Side-chain swaps in an antibody Fv against the cyclin-dependent kinases regulatory subunit

The target is the cyclin-dependent kinases regulatory subunit from Sauria: MAHKQIYYSDKYDDEEFEYRHVMLPKDIAKLVPKTHLMSESEWRNLGVQQSQGWVHYMIHEPEPHILLFRRPLPKKPEK

The starting Fv is: VH: QVQLVQSGAEVKKPGASVKVSCKAFGYTYSIYFIHWVRQAPGQGLEWVGYILFLEGVKNYAQKFQGRVTMTRDTSISTAYMELSRLRSDDTAVYYCARNGEFDTPLYIWGQGTMVTVSS VL: DIQMTQSPSSVSASVGDRVTIACRASESVGNKLNWYQQRPGKAPQLLIYAASTLQSGVPSRFSGSGSGTDFTLTINSLQPEDFATYYCQQDLGLKGTFGGGTKLEIK

Predicted starting complex, target first:
């Protein structure tokens, strides 16, 4: 049976951003727009549940069921 | 199915740089990380860092910050690790390894590339 | 960085024996703990991930247990092909660090 729940990867980072990818079940994946990156309301309407600040930043066309997210890392205050 | 093939052995002098390649064969389109792990003769495994192959997101072990650069060329399915300012204790076999989809552990390993640093 | 301490560094055993190898993390890694086997001159091979999940194709005589900071690899009824070096690795946040290894030698 195909994967029935949204899968959330562990977070990973570079110097500027933290990243996550999210795998959608096939039924939900059919609803992903192919022509534009989703707004927060759009990906929340697909059932993706994550904290604020995540941005859908890339479409991986061969695997559109995998959503690529990033958000800025918290900056430490400079003294 | 998926196979990683690395470039051949290198002999370098202290102070030089080395660039090791890791070419993927049998690849299907997926999100994956290429990790680099080294092993000095008679020693254990040491993680060097990773690169997210599609996007080039990279992260290096603190010990290698400033000396290692990981890159990739998506058009030929090849990842690279370059280590600069070589010294004798960089002598090791350097492996590339790949996770599966998402954050699964290192399942597919290259054959290793011996880098010898000697004067 | 999370430090991984592996013990013993070597063990001698006979075919048919049961062997346990321990791995300790300096801070909790949850279940993000993997085990690898490395034969001489070969790349490491994944045995166990997520502390206790056997990789496909790995014989059932291998098992893993533990969570948090303390983990164990157990090999039941050793076979000749099991004499190799074993490494634990934590991969919390995908930044994998390895234990020092345990060399399993034939007695």

Every structure and binding outcome here is a computer prediction, and none has been measured in an experiment.

What does H:V57->R do in CDR-H2? (H: and L: mark the binder's heavy and light chains, each numbered sequentially; target residues have no prefix.)

Prediction: The candidate scores about level with the starting design, which remains the incumbent, or best so far. Valine rests against Y19. Arginine keeps that contact, hydrogen-bonds to Y19 and forms a salt bridge with D14. However, H:L54 loses M58 and H:N59 loses its bond to the D13 backbone, which may offset the gains.

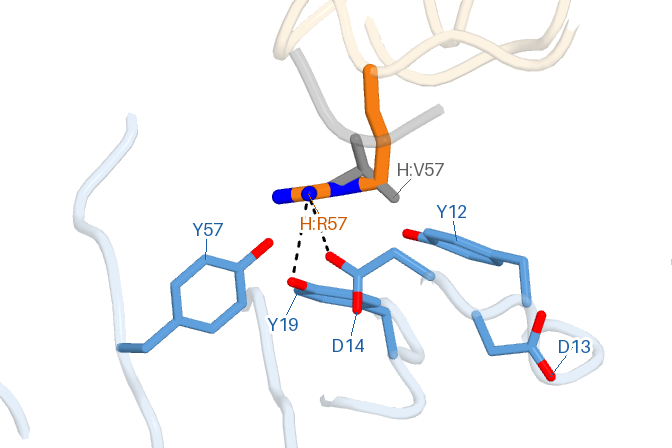
H:V57->R near D14 and Y19, with the old side chain gray, the new one orange and target residues blue. Throughout, dashed lines are the polar contacts of just the one model drawn; the text goes by what most predictions agree on, which may be fewer bonds.

How do H:Y50->W and H:L52->Y fare together in CDR-H2?

Prediction: The pair underperforms in silico and is dropped. In the incumbent, H:Y50 grazes Y12 and D13, while H:L52 lies against Y12. The candidate cannot be placed reliably on the target, so its contacts are unknown. Two larger rings might crowd Y12, but neither can be blamed individually.

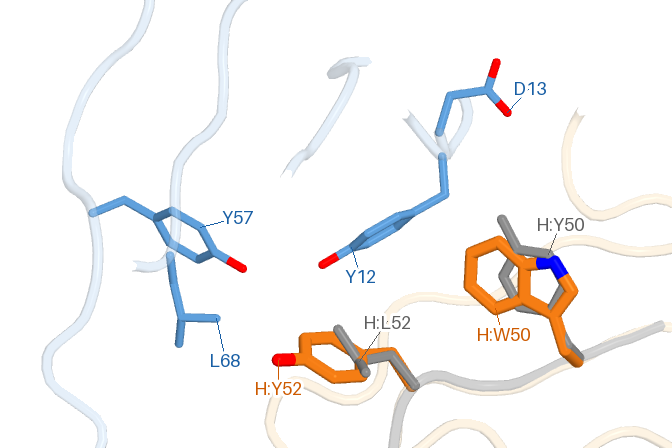
H:Y50->W and H:L52->Y near Y12 and D13, with the candidate laid onto the incumbent's pose.

What follows from H:Y29->S in CDR-H1?

Prediction: The modelled interaction gets stronger, and this candidate becomes the incumbent. Tyrosine only brushes P62 and E63, and serine has no consistent partner. Elsewhere, H:Y50 gains a hydrogen bond to the D13 backbone, H:L54 trades M58 for P62, and H:E55 leaves Y57 and bonds to H60. The benefit may be indirect, arising from how the neighbouring loop settles.

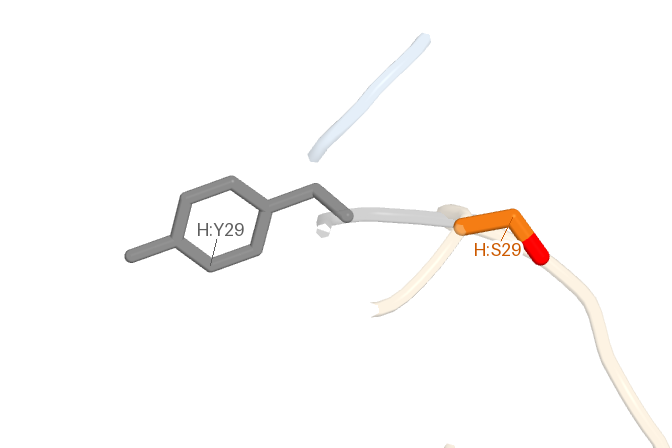
H:Y29->S, with the old binder laid onto the new pose and no target residue near enough to draw.

What is the effect of L:L94->F in CDR-L3?

Prediction: The predicted effect is positive, and the swap is carried forward. Leucine contacts Y12, whereas phenylalanine reaches both Y12 and D10. Its broad, flat ring plausibly covers this target loop better. H:D103 also gains a hydrogen bond to H21, while H:Y50 loses its bond to the D13 backbone.

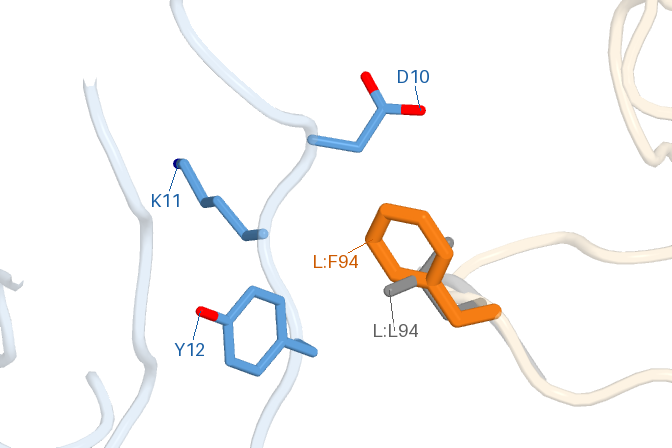
L:L94->F beside D10, K11 and Y12.

What happens when H:S29->F is combined with H:E55->T?

Prediction: The candidate scores above the incumbent and replaces it, so both swaps stay. H:S29, which by now hydrogen-bonds to E63, gives way to a ring that merely skims that residue. In CDR-H2, glutamate lies against M58 and L68, while threonine keeps only M58. Removing a charge from these nonpolar neighbours may help, but the two swaps' contributions cannot be separated.

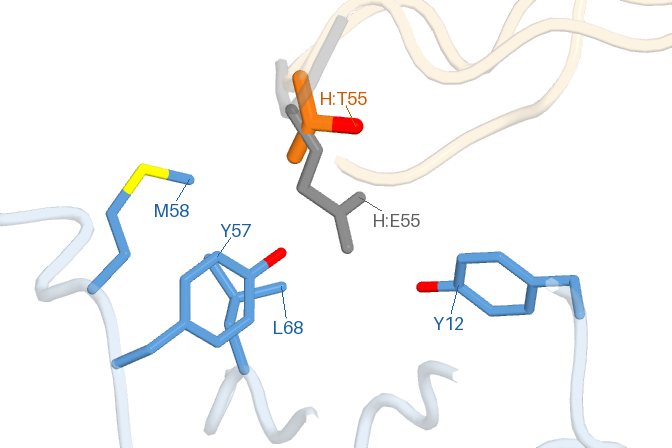
H:E55->T with Y57, M58 and L68 nearby.

How does H:N59->G in CDR-H2 compare?

Prediction: The swap is predicted to be tolerated, and the incumbent stays. Asparagine hydrogen-bonds to the D13 backbone, and glycine, lacking a side chain, makes no lasting contact. That bond appears to contribute little, perhaps because water can satisfy the same groups.

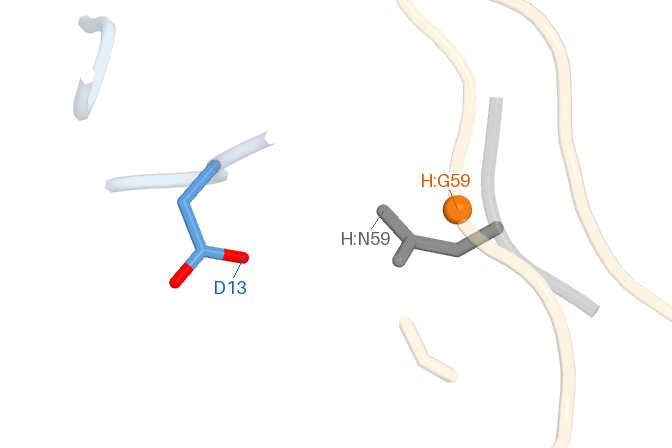
H:N59->G next to D13.

What does L:G93->E bring to CDR-L3?

Prediction: The modelled interaction is essentially unchanged, and the swap is not kept. Glycine sits at the fringe of K11 and Y12. Glutamate leans on K11 and bonds to D10 through its own backbone, but it brings a negative charge close to D13. The salt bridge from L:K32 to D10 also disappears, so gains and losses may cancel.

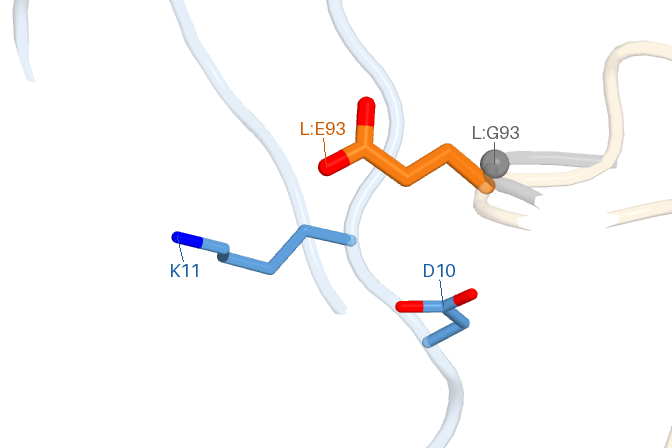
L:G93->E alongside D10 and K11.

How does the design respond to H:D103->I in CDR-H3?

Prediction: The modelled interaction gets weaker, so aspartate stays. It lies against Y7 and hydrogen-bonds to both Y7 and H21. Isoleucine's nonpolar side chain can form neither bond and hardly reaches Y7. H:F33 also loses H21, and the H:F102 backbone loses its bond to Y7, suggesting that aspartate helps seat the surrounding residues.

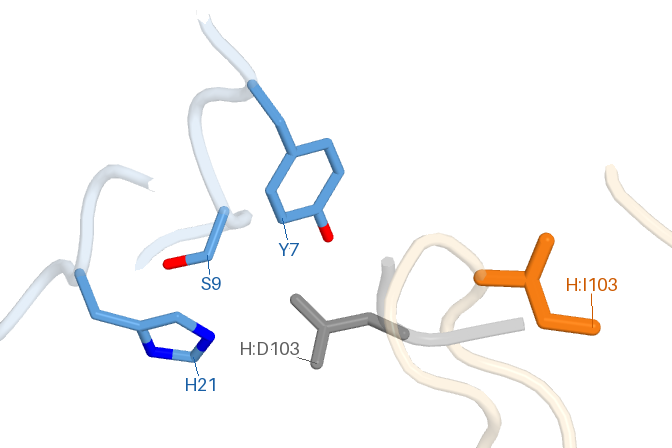
H:D103->I among Y7, S9 and H21.

Where does L:F94->M rank?

Prediction: It scores below the incumbent and is set aside. Methionine meets D10 and Y12, as phenylalanine does, and H:N59 even gains a hydrogen bond to D13. The contacts alone do not explain the decline. A rigid aromatic ring may fit against Y12 better than a flexible chain.

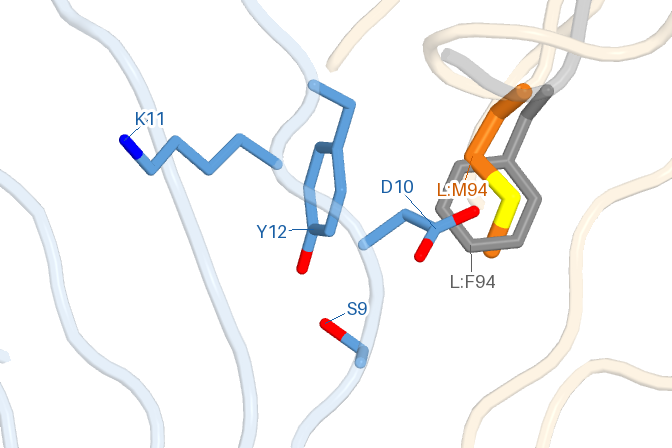
L:F94->M by the target loop from S9 to Y12.

What comes of H:S30->H in CDR-H1?

Prediction: The predicted effect is neutral, leaving the incumbent in place. Serine touches H60, hydrogen-bonds to H60 and E63, and also bonds to E63 through its backbone. Histidine preserves all of this and lies against E63 as well, an addition that seems to count for little.

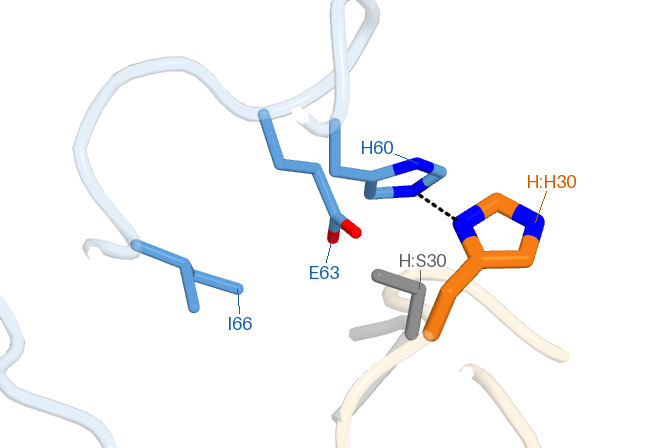
H:S30->H near H60, E63 and I66.

What about L:F94->L, which restores the starting residue?

Prediction: This candidate underperforms in silico, and phenylalanine is retained. Leucine holds on to Y12 but gives up D10. H:D103 loses its hydrogen bond to H21, although H:N59 gains one to D13. The result agrees with the earlier swap in the opposite direction, so the preference for the ring persists with H:F29 and H:T55 present.

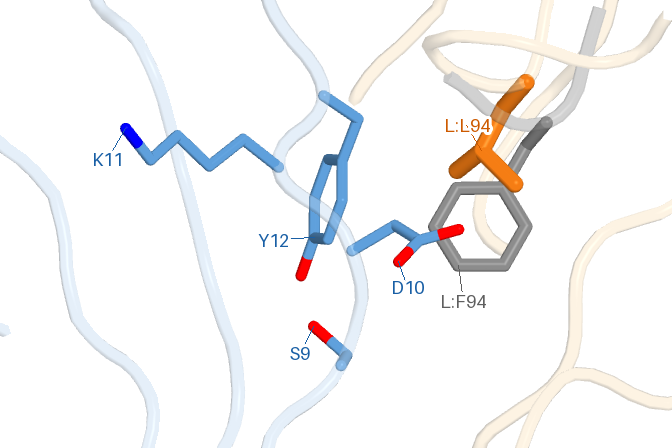
L:F94->L with S9, D10, K11 and Y12.

Does H:S30->D change the picture?

Prediction: It scores about the same as the incumbent, which is kept. Serine's hydrogen bonds to H60 and E63 vanish, and aspartate puts its negative charge near that of E63. These contacts would suggest a penalty and do not account for the even result. The serine bonds may matter less than they appear to.

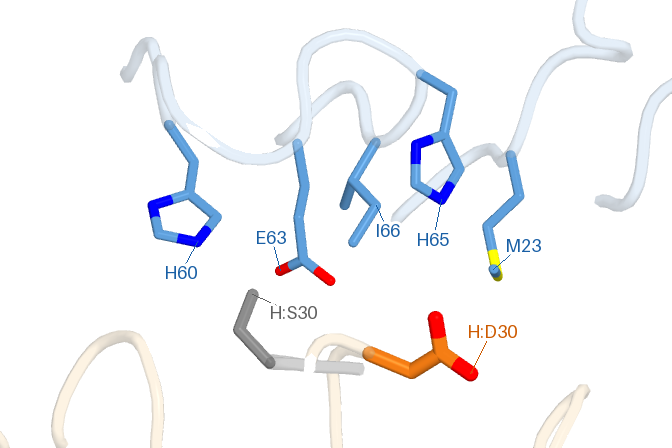
H:S30->D in the vicinity of H60, E63 and H65.

What do H:I31->M in CDR-H1 and L:F94->N do jointly?

Prediction: The pair is predicted to be severely damaging and is discarded. Methionine keeps isoleucine's contacts with H21 and I66 and adds L68. The small, polar asparagine only grazes K11 and Y12, where phenylalanine covers D10 and Y12. H:D103 loses its packing against Y7 and its bond to H21, gaining contact with S9 and a bond to the D10 backbone, while H:N59 gains a bond to D13. The other swaps at L:94 make the missing ring a likely contributor, but the effect of H:M31 is not isolated.

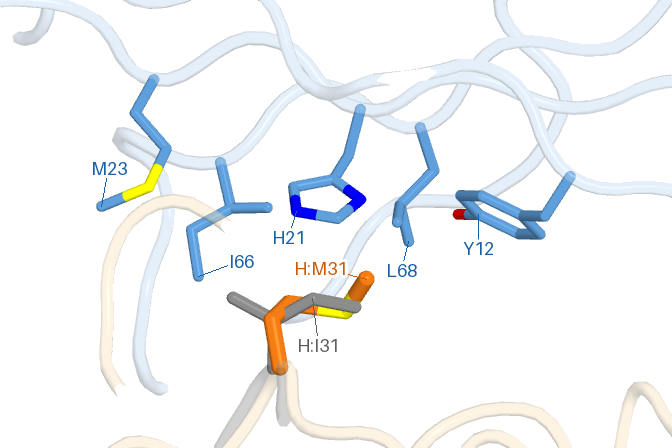
H:I31->M facing H21, I66 and L68.

How does H:S30->L perform alongside H:F102->V in CDR-H3?

Prediction: The candidate scores far below the incumbent, and neither swap is kept. Leucine still touches H60 but lacks serine's hydrogen bonds. H:F102 spans the target's H3, Y7 and M23 and bonds to Y7 through its backbone, whereas valine reaches only M23. H21 also loses its links to H:F33 and H:D103. Since H:30 tolerates other swaps, the shortened H:102 is the likelier cause, though leucine could contribute.

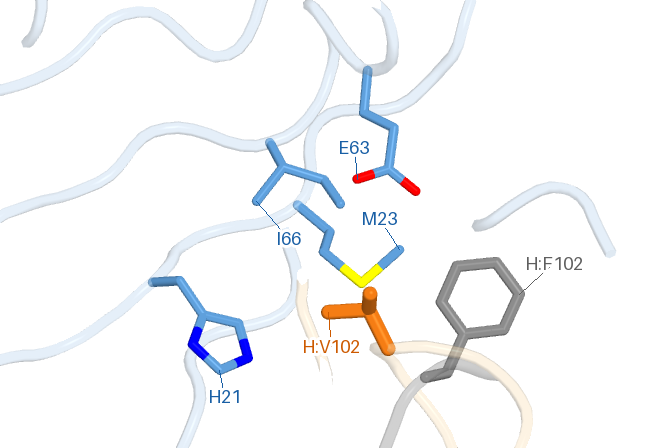
H:F102->V near H21 and M23, with the old binder laid onto the new pose.

What is the result of H:F102->Y?

Prediction: Tyrosine is predicted to be tolerated, without displacing the incumbent. It reproduces phenylalanine's contacts with H3, Y7 and M23, along with the backbone bond to Y7. The shared ring seems to do the work, with no evident benefit from the hydroxyl.

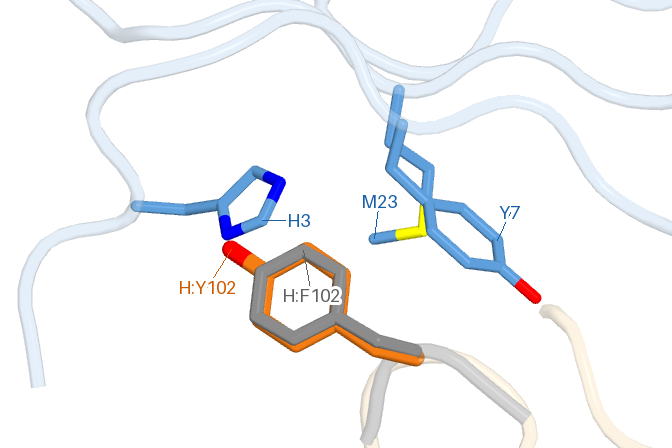
H:F102->Y beside the target's H3, Y7 and M23.

How does the combination of H:V57->W and H:F102->M turn out?

Prediction: The modelled interaction gets much weaker, and the incumbent stands. Tryptophan rests on Y19, as valine does, with no new partner for its bulk. Methionine retains Y7 and M23 but loses the target's H3 and the backbone bond to Y7. This fits a preference for an aromatic ring at H:102, although a cost from tryptophan cannot be excluded.

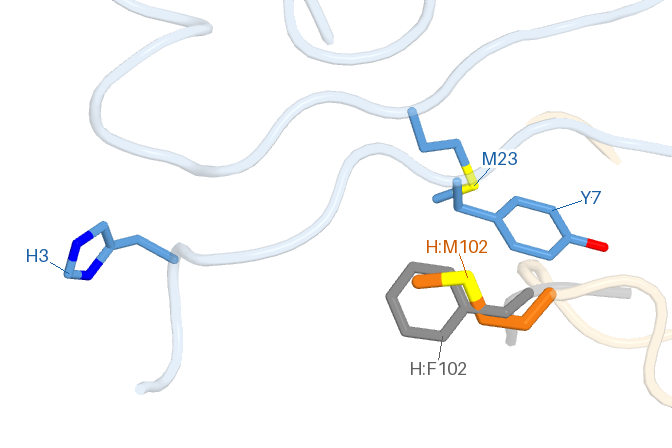
H:F102->M with the target's H3, Y7 and M23.

The best design overall carries H:Y29->F, H:E55->T and L:L94->F, and it outperforms the start in silico by a wide margin, with a confidently predicted interface. Its sequence is: VH: QVQLVQSGAEVKKPGASVKVSCKAFGYTFSIYFIHWVRQAPGQGLEWVGYILFLTGVKNYAQKFQGRVTMTRDTSISTAYMELSRLRSDDTAVYYCARNGEFDTPLYIWGQGTMVTVSS VL: DIQMTQSPSSVSASVGDRVTIACRASESVGNKLNWYQQRPGKAPQLLIYAASTLQSGVPSRFSGSGSGTDFTLTINSLQPEDFATYYCQQDLGFKGTFGGGTKLEIK

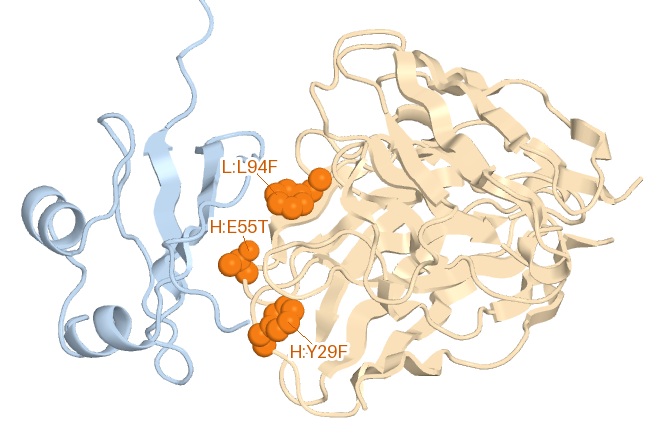
The whole final complex, with the target pale blue, the binder pale orange and side chains that differ from the start as orange spheres.

Against this target, the predictions favor two aromatic rings and a polar anchor. Phenylalanine at L:94 covers D10 and Y12, phenylalanine or tyrosine at H:102 spans H3, Y7 and M23, and aspartate at H:103 hydrogen-bonds to Y7 and H21. Nonpolar contacts surround them: H:I31 meets H21 and I66, H:F33 meets Y12 and H21, H:L52 meets Y12, and H:L54 meets H60, though none of these positions is varied alone. H:T55, against M58, is favored in combination with H:F29.

The predictions leave more freedom at H:30, H:57, H:59 and L:93, where single swaps that add or remove polar contacts make little difference. They disfavor leucine or methionine at L:94 and isoleucine at H:103. On the less certain evidence of paired swaps, they also argue against a small polar residue at L:94, a nonaromatic one at H:102, and enlarging H:50 and H:52 together.